# Stepwise mutation of a minibinder against a Kistimonas PanZ family protein

Target, an acetyl-CoA sensor PanZ family protein from Kistimonas (possibly a single domain): MPILLEVLPIQPTPSDLNDLQKIYQDAPDGLLPESCNIEDIAALLTTLRPDASTQLYGARFNDRLLGAVAVKETTQALTTSYLCVRKVTRNRGVGKRIMDVLNQIADEQNRALHCAVPKDLQPSALPAWLKAQL

Starting design, a 91-residue minibinder: QDYLYINIFPPKKVRKKYKNYKIGTYIDEGDYIILSLRKLEGKKVDIDKVSVEDLLKIARKLAEELGYKMSDEYEVIKKKDSITVRAKISR

Co-folded model of the target and the binder:
């Protein structure tokens, strides 16, 4: 069964909100700003989508969200932030699959693809495929 | 909160121009932009034929796309199979 990457609506369903909360509860220290209260779903959504140019993408498998990423769109680029995958599904290529799909979307749109990584995030929390880009 | 921006997918024109290289670009917010070309295994390259001016133009465009100004002062690091340009950036 393939992983489906989709843009989540402005008001995600209650089930998807629950999945999003579980995803970001697994976030490594430094991924989200200290001011973000993950237990407050409205605050989490505001952090992930701070303006109209930013959409939240969800990675769906068997109707459940296993990962998410915020994508800011400009004329010349897609910029990802807050890529996070459920801890129980890590090391199964979900994060890389998300970025591969976004790469295809960016290429089709003649846009670059950037990955924004908070400087507070410990290097050990970076996936191997991202470290290889440095 | 400051970010490191990693260019995962360079534009098609850059990829075609430097097809025998691995292209590495990242922007360290508040510090500098780095653009590197490294020879792909099994390919032949002539590092001395790579235009530093062209690399700087590419780096400046990438920085400006993310809202940064690139300094006119830069460093070049040239090795047998790689060339890197590095410049300070500001917002």
């Amino acid at each position: 069964m393939p992983i489906l990457l989709e843009v989540l609506p402005i008001q995600p369903t209650p089930s998807d909100l629950n999945d999003l909360q579980k995803i970001y509860q697994d976030a490594p220290d430094g991924l989200l700003p200290e001011s973000c209260n993950i237990e407050d779903i409205a605050a989490l959504l505001t952090t992930l989508r701070p303006d109209a140019s930013t959409q939240l993408y969800g990675a769906r498998f068997n109707d459940r969200l296993l990962g998410a990423v915020a994508v800011k769109e400009t004329t010349q680029a897609l910029t990802t932030s807050y890529l996070c995958v459920r801890k129980v599904t890590r090391n199964r290529g979900v994060g890389k699959r998300i970025m591969d799909v976004l790469n295809q979307i960016a290429d089709e749109q003649n846009r670059a693809l950037h990955c924004a990584v908070p400087k507070d995030l410990q290097p050990s929390a970076l996936p191997a495929w991202l470290k290889a880009q440095l | 909160q400051d970010y490191l921006y990693i260019n995962i997918f360079p534009p098609k024109k850059v990829r075609k121009k430097y097809k025998n290289y691995k292209i590495g670009t990242y922007i360290d917010e508040g510090d500098y932009i780095i653009l590197s070309l490294r020879k792909l295994e099994g390919k032949k390259v002539d590092i001395d034929k790579v235009s530093v001016e062209d690399l700087l133009k590419i780096a400046r465009k990438l920085a400006e796309e993310l809202g940064y100004k690139m300094s006119d002062e830069y460093e070049v690091i040239k090795k047998k199979d790689s060339i890197t340009v590095r410049a300070k950036i500001s917002r």

The site centred on the target strand running from Ala112 to Pro118, with which the binder's first strand paired through backbone hydrogen bonds. Around it lay target Thr74, Gln76, Thr79 and Tyr82, helical residues including Asn103, Asp107 and Leu130, and loop residues Lys119 and Leu134. All structures and binding effects described here were computed, and none was measured.

## Step 1: Ile6→Trp

With Ile6→Trp, the variant scored below the starting design. Ile6, in the binder's first strand, had formed a backbone hydrogen bond with target Cys115 and rested against Leu130 and Leu134. The variant could not be placed reliably on the target. The large indole may not have fitted among these leucines.

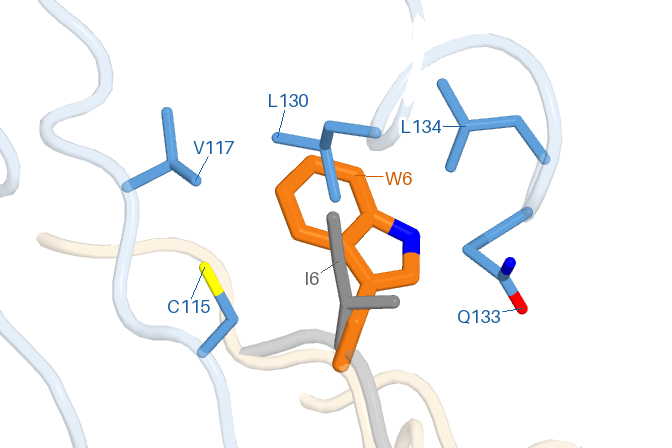
Binder Ile6→Trp near target Cys115, Leu130 and Leu134, with the old side chain in gray, the new one in orange and target residues in blue. Throughout, dashed lines are the polar contacts of just the one model drawn; the text counts only contacts that most of the models share.

## Step 2: Asp2→Met

Asp2→Met scored above the starting design and was carried forward. In the binder's N-terminal loop, Asp2 had lain against target Lys119 and shared a backbone hydrogen bond with it. Methionine kept only the hydrogen bond, so the contacts did not explain the gain.

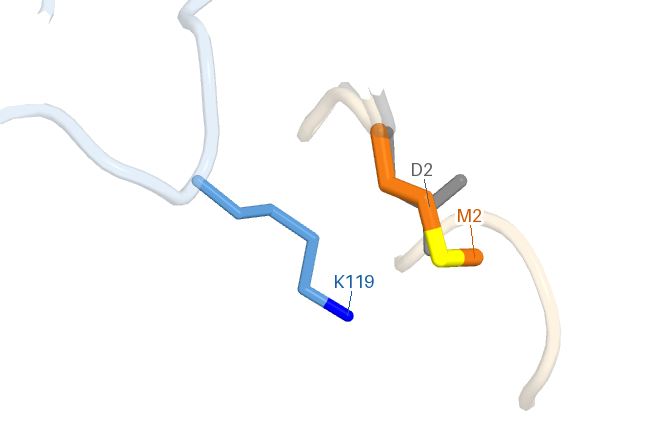
Binder Asp2→Met beside target Lys119.

## Step 3: Gln1→Leu

The Gln1→Leu variant fell far below the best design so far. Binder Gln1 had hydrogen-bonded to the backbone of target Gly30 and leaned on Pro118, whereas leucine merely grazed Asp120. The polar amide, which leucine lacks, probably helped hold the end of the chain in place.

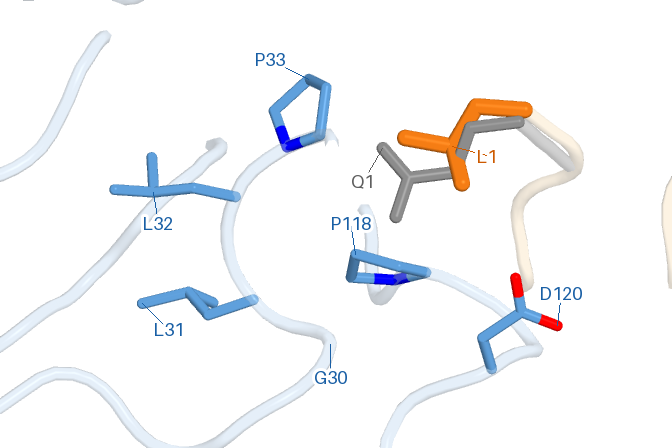
Binder Gln1→Leu with target Gly30, Pro118 and Asp120.

## Step 4: Phe9→Asn

Phe9→Asn scored far above the best design so far and replaced it. At the end of the binder's first strand, Phe9 had contacted target Asn103, Asp107 and Leu113. Asparagine left Asp107 but kept the other contacts, including the backbone bond to Leu113, and added a hydrogen bond to Asn103. A small amide plausibly suited this partly polar patch. Elsewhere, binder Tyr26 reached target Leu134, while binder Pro11 lost target Ala112.

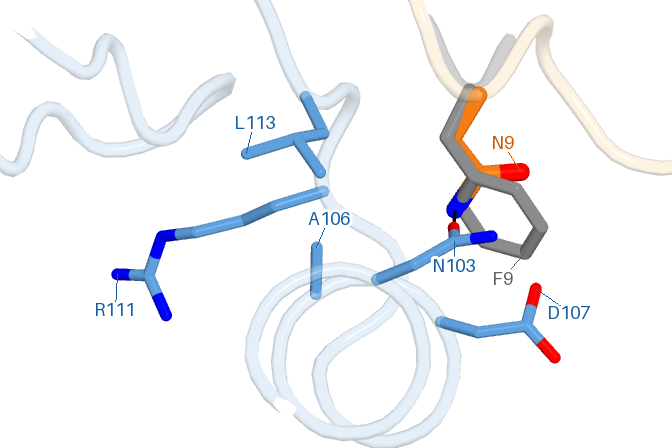
Binder Phe9→Asn with target Asn103, Asp107 and Leu113.

## Step 5: Leu66→Phe

Leu66→Phe scored about level with the best design so far and was not kept. In the binder's second helix, either side chain lay against target His114. Binder Pro11 regained target Ala112, but the ring itself found no new partner.

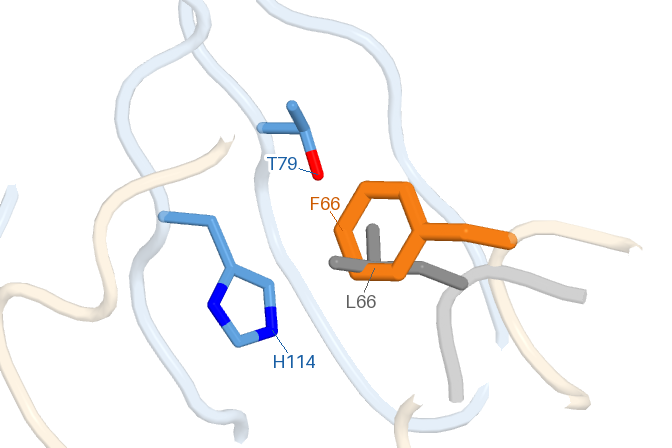
Binder Leu66→Phe near target Thr79 and His114.

## Step 6: Lys12→His/Arg15→Lys/Glu29→Arg

Together, Lys12→His/Arg15→Lys/Glu29→Arg scored far below the best design so far. From the binder's first helix, Lys12 had hydrogen-bonded to the backbone of target Asp107, and Arg15 had formed a salt bridge with its side chain. The backbone of binder Glu29, in a loop, had bonded to target Lys119.

No dependable model of the complex emerged. Weaker pairing with Asp107 or a new positive charge near Lys119 could have contributed, but the mutations were not separated.

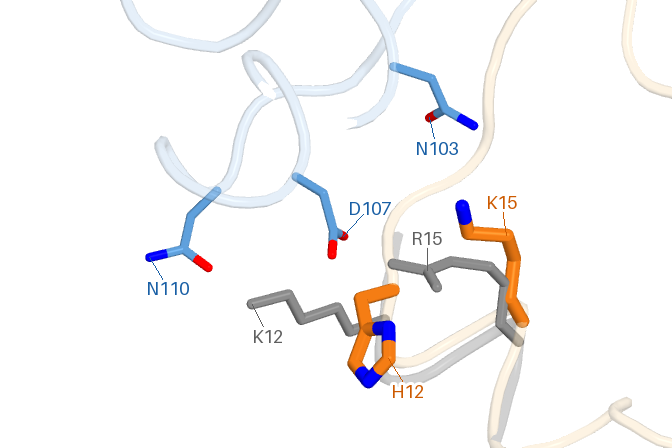
Binder Arg15→Lys and Lys12→His, overlaid on the earlier design's pose, near target Asn103, Asp107 and Asn110.

## Step 7: Asn9→Phe/Leu62→Phe/Leu66→Phe

The combination Asn9→Phe/Leu62→Phe/Leu66→Phe scored above the best design so far, and all three mutations were carried forward. Binder Phe9 gave up the hydrogen bond to target Asn103 and recovered contact with Asp107. In the second helix, Leu62 had only brushed target His114; Phe62 now packed against it, and Phe66 met both His114 and Thr79. Binder Met2, Ile8 and Pro11 also gained contacts, while Tyr5, Ile6 and Glu65 lost some.

Two aromatic rings may have enclosed the histidine better than one. No single mutation could be credited, however, since Leu66→Phe alone had been neutral and asparagine had earlier been preferred at position 9.

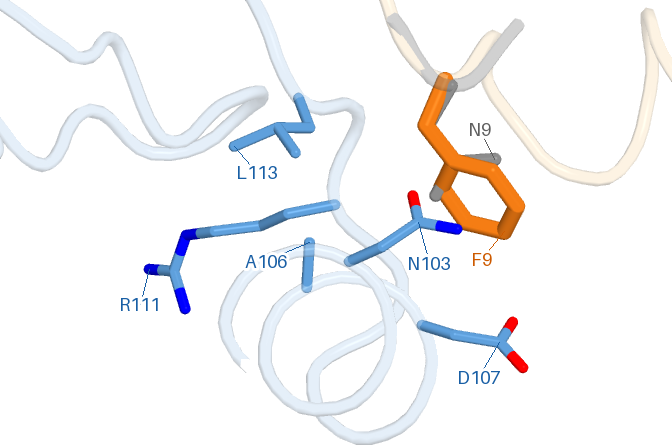
Binder Asn9→Phe with target Asn103, Asp107 and Leu113.

## Step 8: Phe66→Ser

Phe66→Ser dropped the score far below that of the best design so far. Where binder Phe66 had covered target Thr79 and His114, serine scarcely reached the histidine. Binder Asn7 also lost its hydrogen bonds to His114 and the Leu113 backbone. The ring may therefore have supported the neighbouring strand as well as burying surface, and new contacts from binder Tyr5, Ile6 and Glu65 evidently did not compensate.

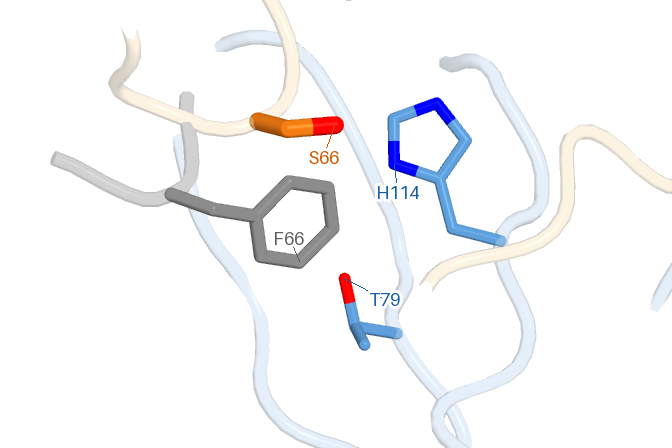
Binder Phe66→Ser near target Thr79 and His114.

## Step 9: Val85→Ile

Val85→Ile left the score essentially unchanged and was set aside. Neither residue, in the binder's fifth strand, made lasting contact with the target, consistent with a conservative change away from the interface.

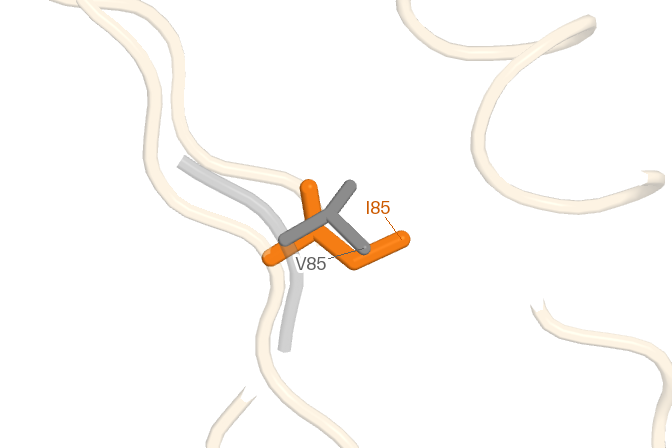
Binder Val85→Ile, with no target residue close enough to be drawn.

## Step 10: Lys12→Ala/Lys22→Asn/Phe66→Leu

The Lys12→Ala/Lys22→Asn/Phe66→Leu variant scored far below the best design so far. Binder Lys12 by now only skimmed target Asp107 and Asn110, and alanine made no stable contact. In the second strand, the shorter Asn22 lost the hydrogen bond from Lys22 to the backbone of target Ala132, although binder Arg38 supplied one instead. Leu66 retained target His114 but not Thr79, and binder Asn7 again lost both hydrogen bonds. This step alone could not apportion the decline.

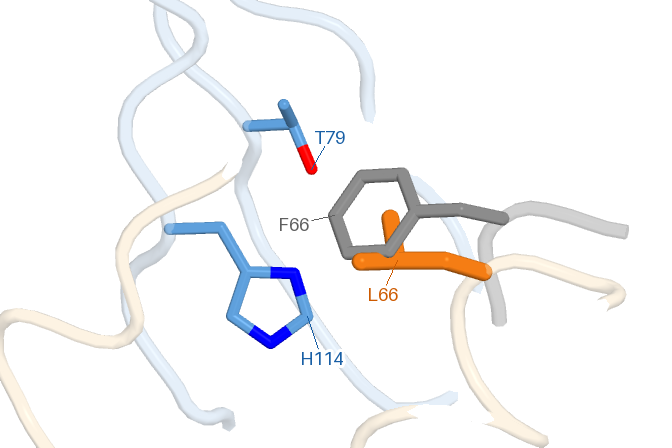
Binder Phe66→Leu near target Thr79 and His114.

## Step 11: Phe9→Ile

Phe9→Ile scored on a par with the best design so far, so phenylalanine stayed. Isoleucine lost target Asp107 but preserved the packing with Asn103 and Leu113 and the backbone bond. Binder Glu65 switched its hydrogen bond from target Thr74 to His114. As in step 4, the ring at position 9 appeared dispensable.

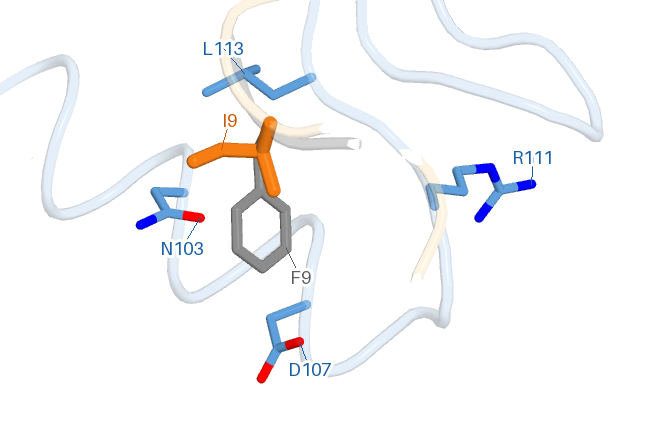
Binder Phe9→Ile with target Asn103, Asp107 and Leu113.

## Step 12: Tyr5→His/Glu65→Lys/Phe66→Leu

Introducing Tyr5→His/Glu65→Lys/Phe66→Leu gave a score far below the best design so far. In the binder's first strand, Tyr5 had rested on target Ala116, which histidine hardly touched. In the second helix, Lys65 hydrogen-bonded to target Gln76, where Glu65 had bonded to Thr74. Leu66 made only marginal contact with target His114, and the Asn7 hydrogen bonds disappeared. Thinner packing along the target strand was a possible cause, though no mutation was isolated.

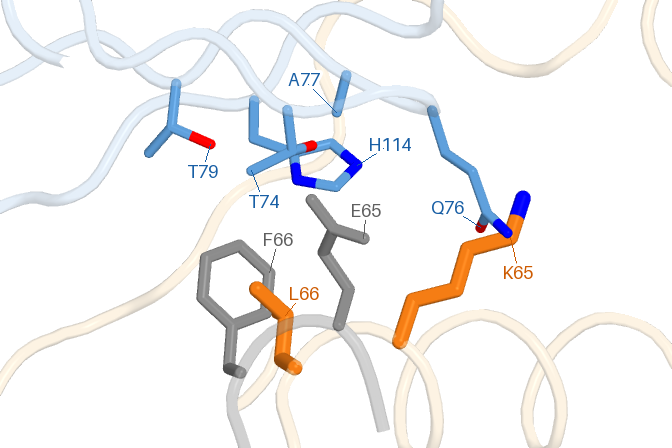
Binder Glu65→Lys and Phe66→Leu with target Thr74, Gln76, Thr79 and His114.

## Step 13: Glu29→Asp

Although it conserved the charge, Glu29→Asp scored below the best design so far. The backbone of binder Glu29 had hydrogen-bonded to target Lys119, and aspartate made only faint contact there. Because the lost bond involved the main chain, the shorter residue may have acted by shifting the loop. Binder Ile8 gained contact with target Met99.

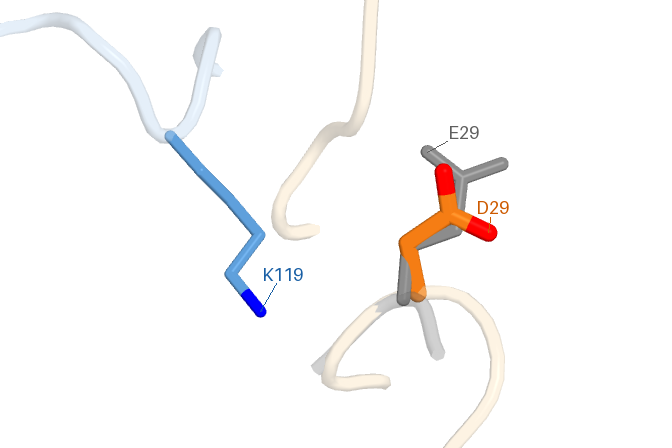
Binder Glu29→Asp beside target Lys119.

## Step 14: Leu4→Ser

Leu4→Ser came in below the best design so far. Both residues, in the binder's first strand, formed the backbone bond with target Val117, but only leucine packed against Lys119. Serine was probably too small and polar to cover the lysine's hydrocarbon stem.

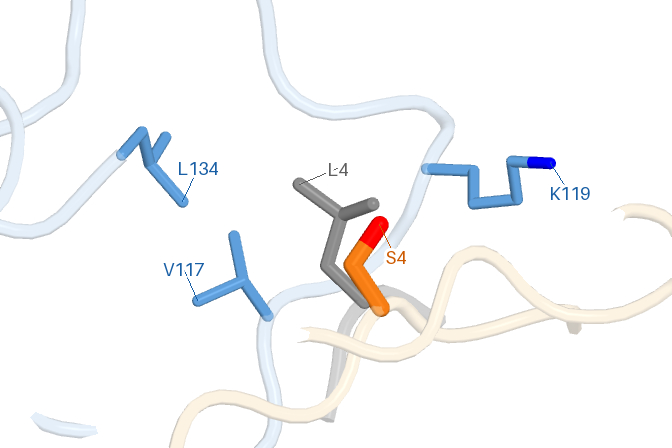
Binder Leu4→Ser with target Val117, Lys119 and Leu134.

## Step 15: Phe66→Leu

On its own, Phe66→Leu scored far below the best design so far. Leucine only grazed target Thr79 and His114, both of which the ring had contacted. Binder Asn7 lost both hydrogen bonds, and binder Ile8 left His114.

This mutation could thus have accounted for much of the decline in steps 10 and 12. Yet the reverse exchange had been neutral in step 5, so the value of Phe66 seemed to depend on context, most plausibly on the adjacent Phe62.

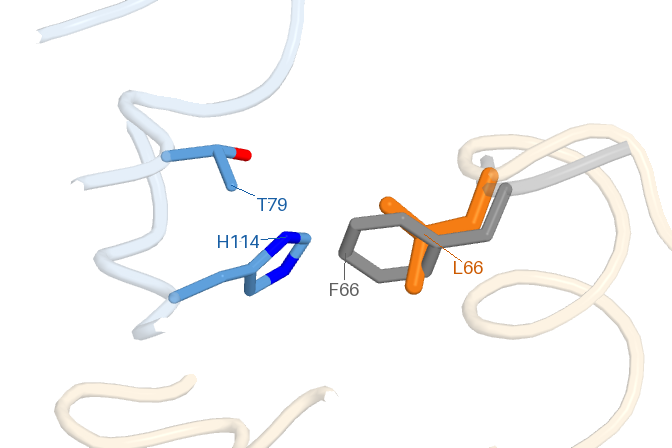
Binder Phe66→Leu beside target Thr79 and His114.

## Step 16: Tyr3→Phe/Ile6→Leu/Tyr26→Trp

The score for Tyr3→Phe/Ile6→Leu/Tyr26→Trp lay below that of the best design so far. Binder Phe3 kept the first strand's packing along target Ala116 to Pro118 but, lacking a hydroxyl, lost the hydrogen bond to Tyr82. Leu6 added target Val117 to its contacts, and Trp26, in the second strand, met target Leu134 as tyrosine had.

Binder Gln1 gained hydrogen bonds to target Tyr82 and the Leu31 backbone, while binder Asn7 lost its bond to Leu113. The missing hydroxyl or the altered shapes near Leu134 might each have been responsible.

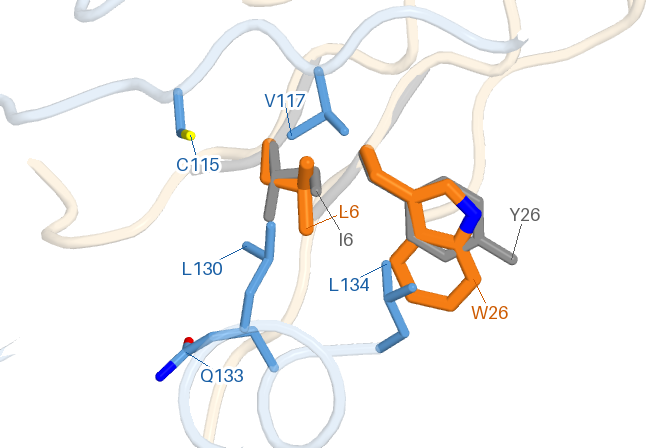
Binder Ile6→Leu and Tyr26→Trp with target Val117, Leu130 and Leu134.

## Step 17: Ile8→Thr/Lys12→Glu/Glu29→Phe

Ile8→Thr/Lys12→Glu/Glu29→Phe scored far below the best design so far. In the binder's first strand, Thr8 kept the backbone bond to target Leu113 but lost the packing that Ile8 had made with Leu113, His114 and Cys115. Glu12 put a negative charge near target Asp107 and only brushed Asn110. Phe29 lay against target Lys119 without the former hydrogen bond. Binder Tyr3, Leu4 and Asn7 also lost contacts, suggesting a general loosening that could not be assigned to one mutation.

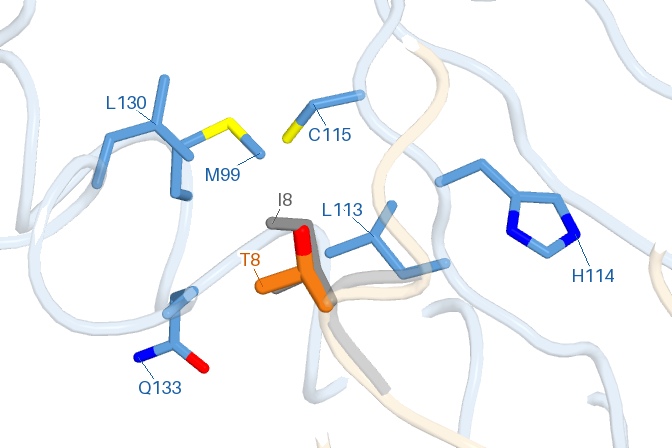
Binder Ile8→Thr with target Leu113, His114 and Cys115.

## The final design

The best design overall came from step 7 and differed from the start by Asp2→Met/Leu62→Phe/Leu66→Phe. It scored far above the starting design, and its interface was predicted with confidence.

Final sequence: QMYLYINIFPPKKVRKKYKNYKIGTYIDEGDYIILSLRKLEGKKVDIDKVSVEDLLKIARKFAEEFGYKMSDEYEVIKKKDSITVRAKISR

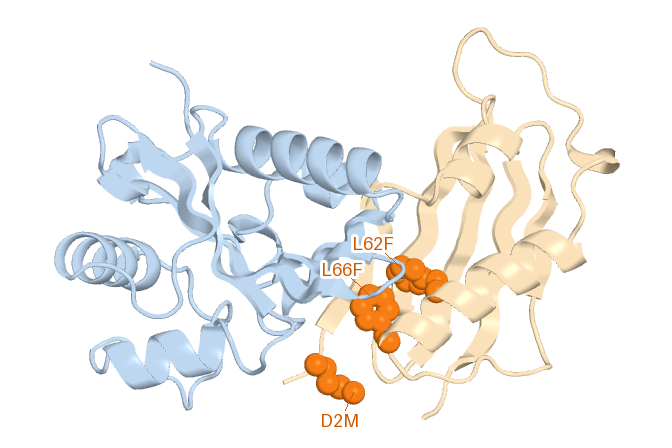
The final complex, with the target in pale blue, the binder in pale orange and side chains that differ from the start as orange spheres.

## What the target wanted from a binder

The predictions favoured a binder strand paired with target Leu113 to Lys119 and bearing moderately sized hydrophobic side chains: Leu4 against Lys119, Ile6 against Leu130 and Leu134, and, on less direct evidence, Ile8 against Leu113 and Cys115. Around target His114, they favoured binder Phe66 in the company of Phe62, with Asn7 hydrogen-bonded nearby.

At the edges, the models preferred glutamine at binder position 1, methionine over aspartate at 2 and glutamate over aspartate at 29. The Tyr3 hydroxyl near target Tyr82, Arg15 near Asp107 and Lys22 near Ala132 were changed only in combinations, so the case for keeping them was weaker. Binder position 9 accommodated phenylalanine or isoleucine, and asparagine was strongly preferred to phenylalanine in an earlier background.

The changes to avoid, according to the predictions, were leucine at binder position 1, serine at 4, tryptophan at 6 and, above all, leucine or serine at 66 once Phe62 was present.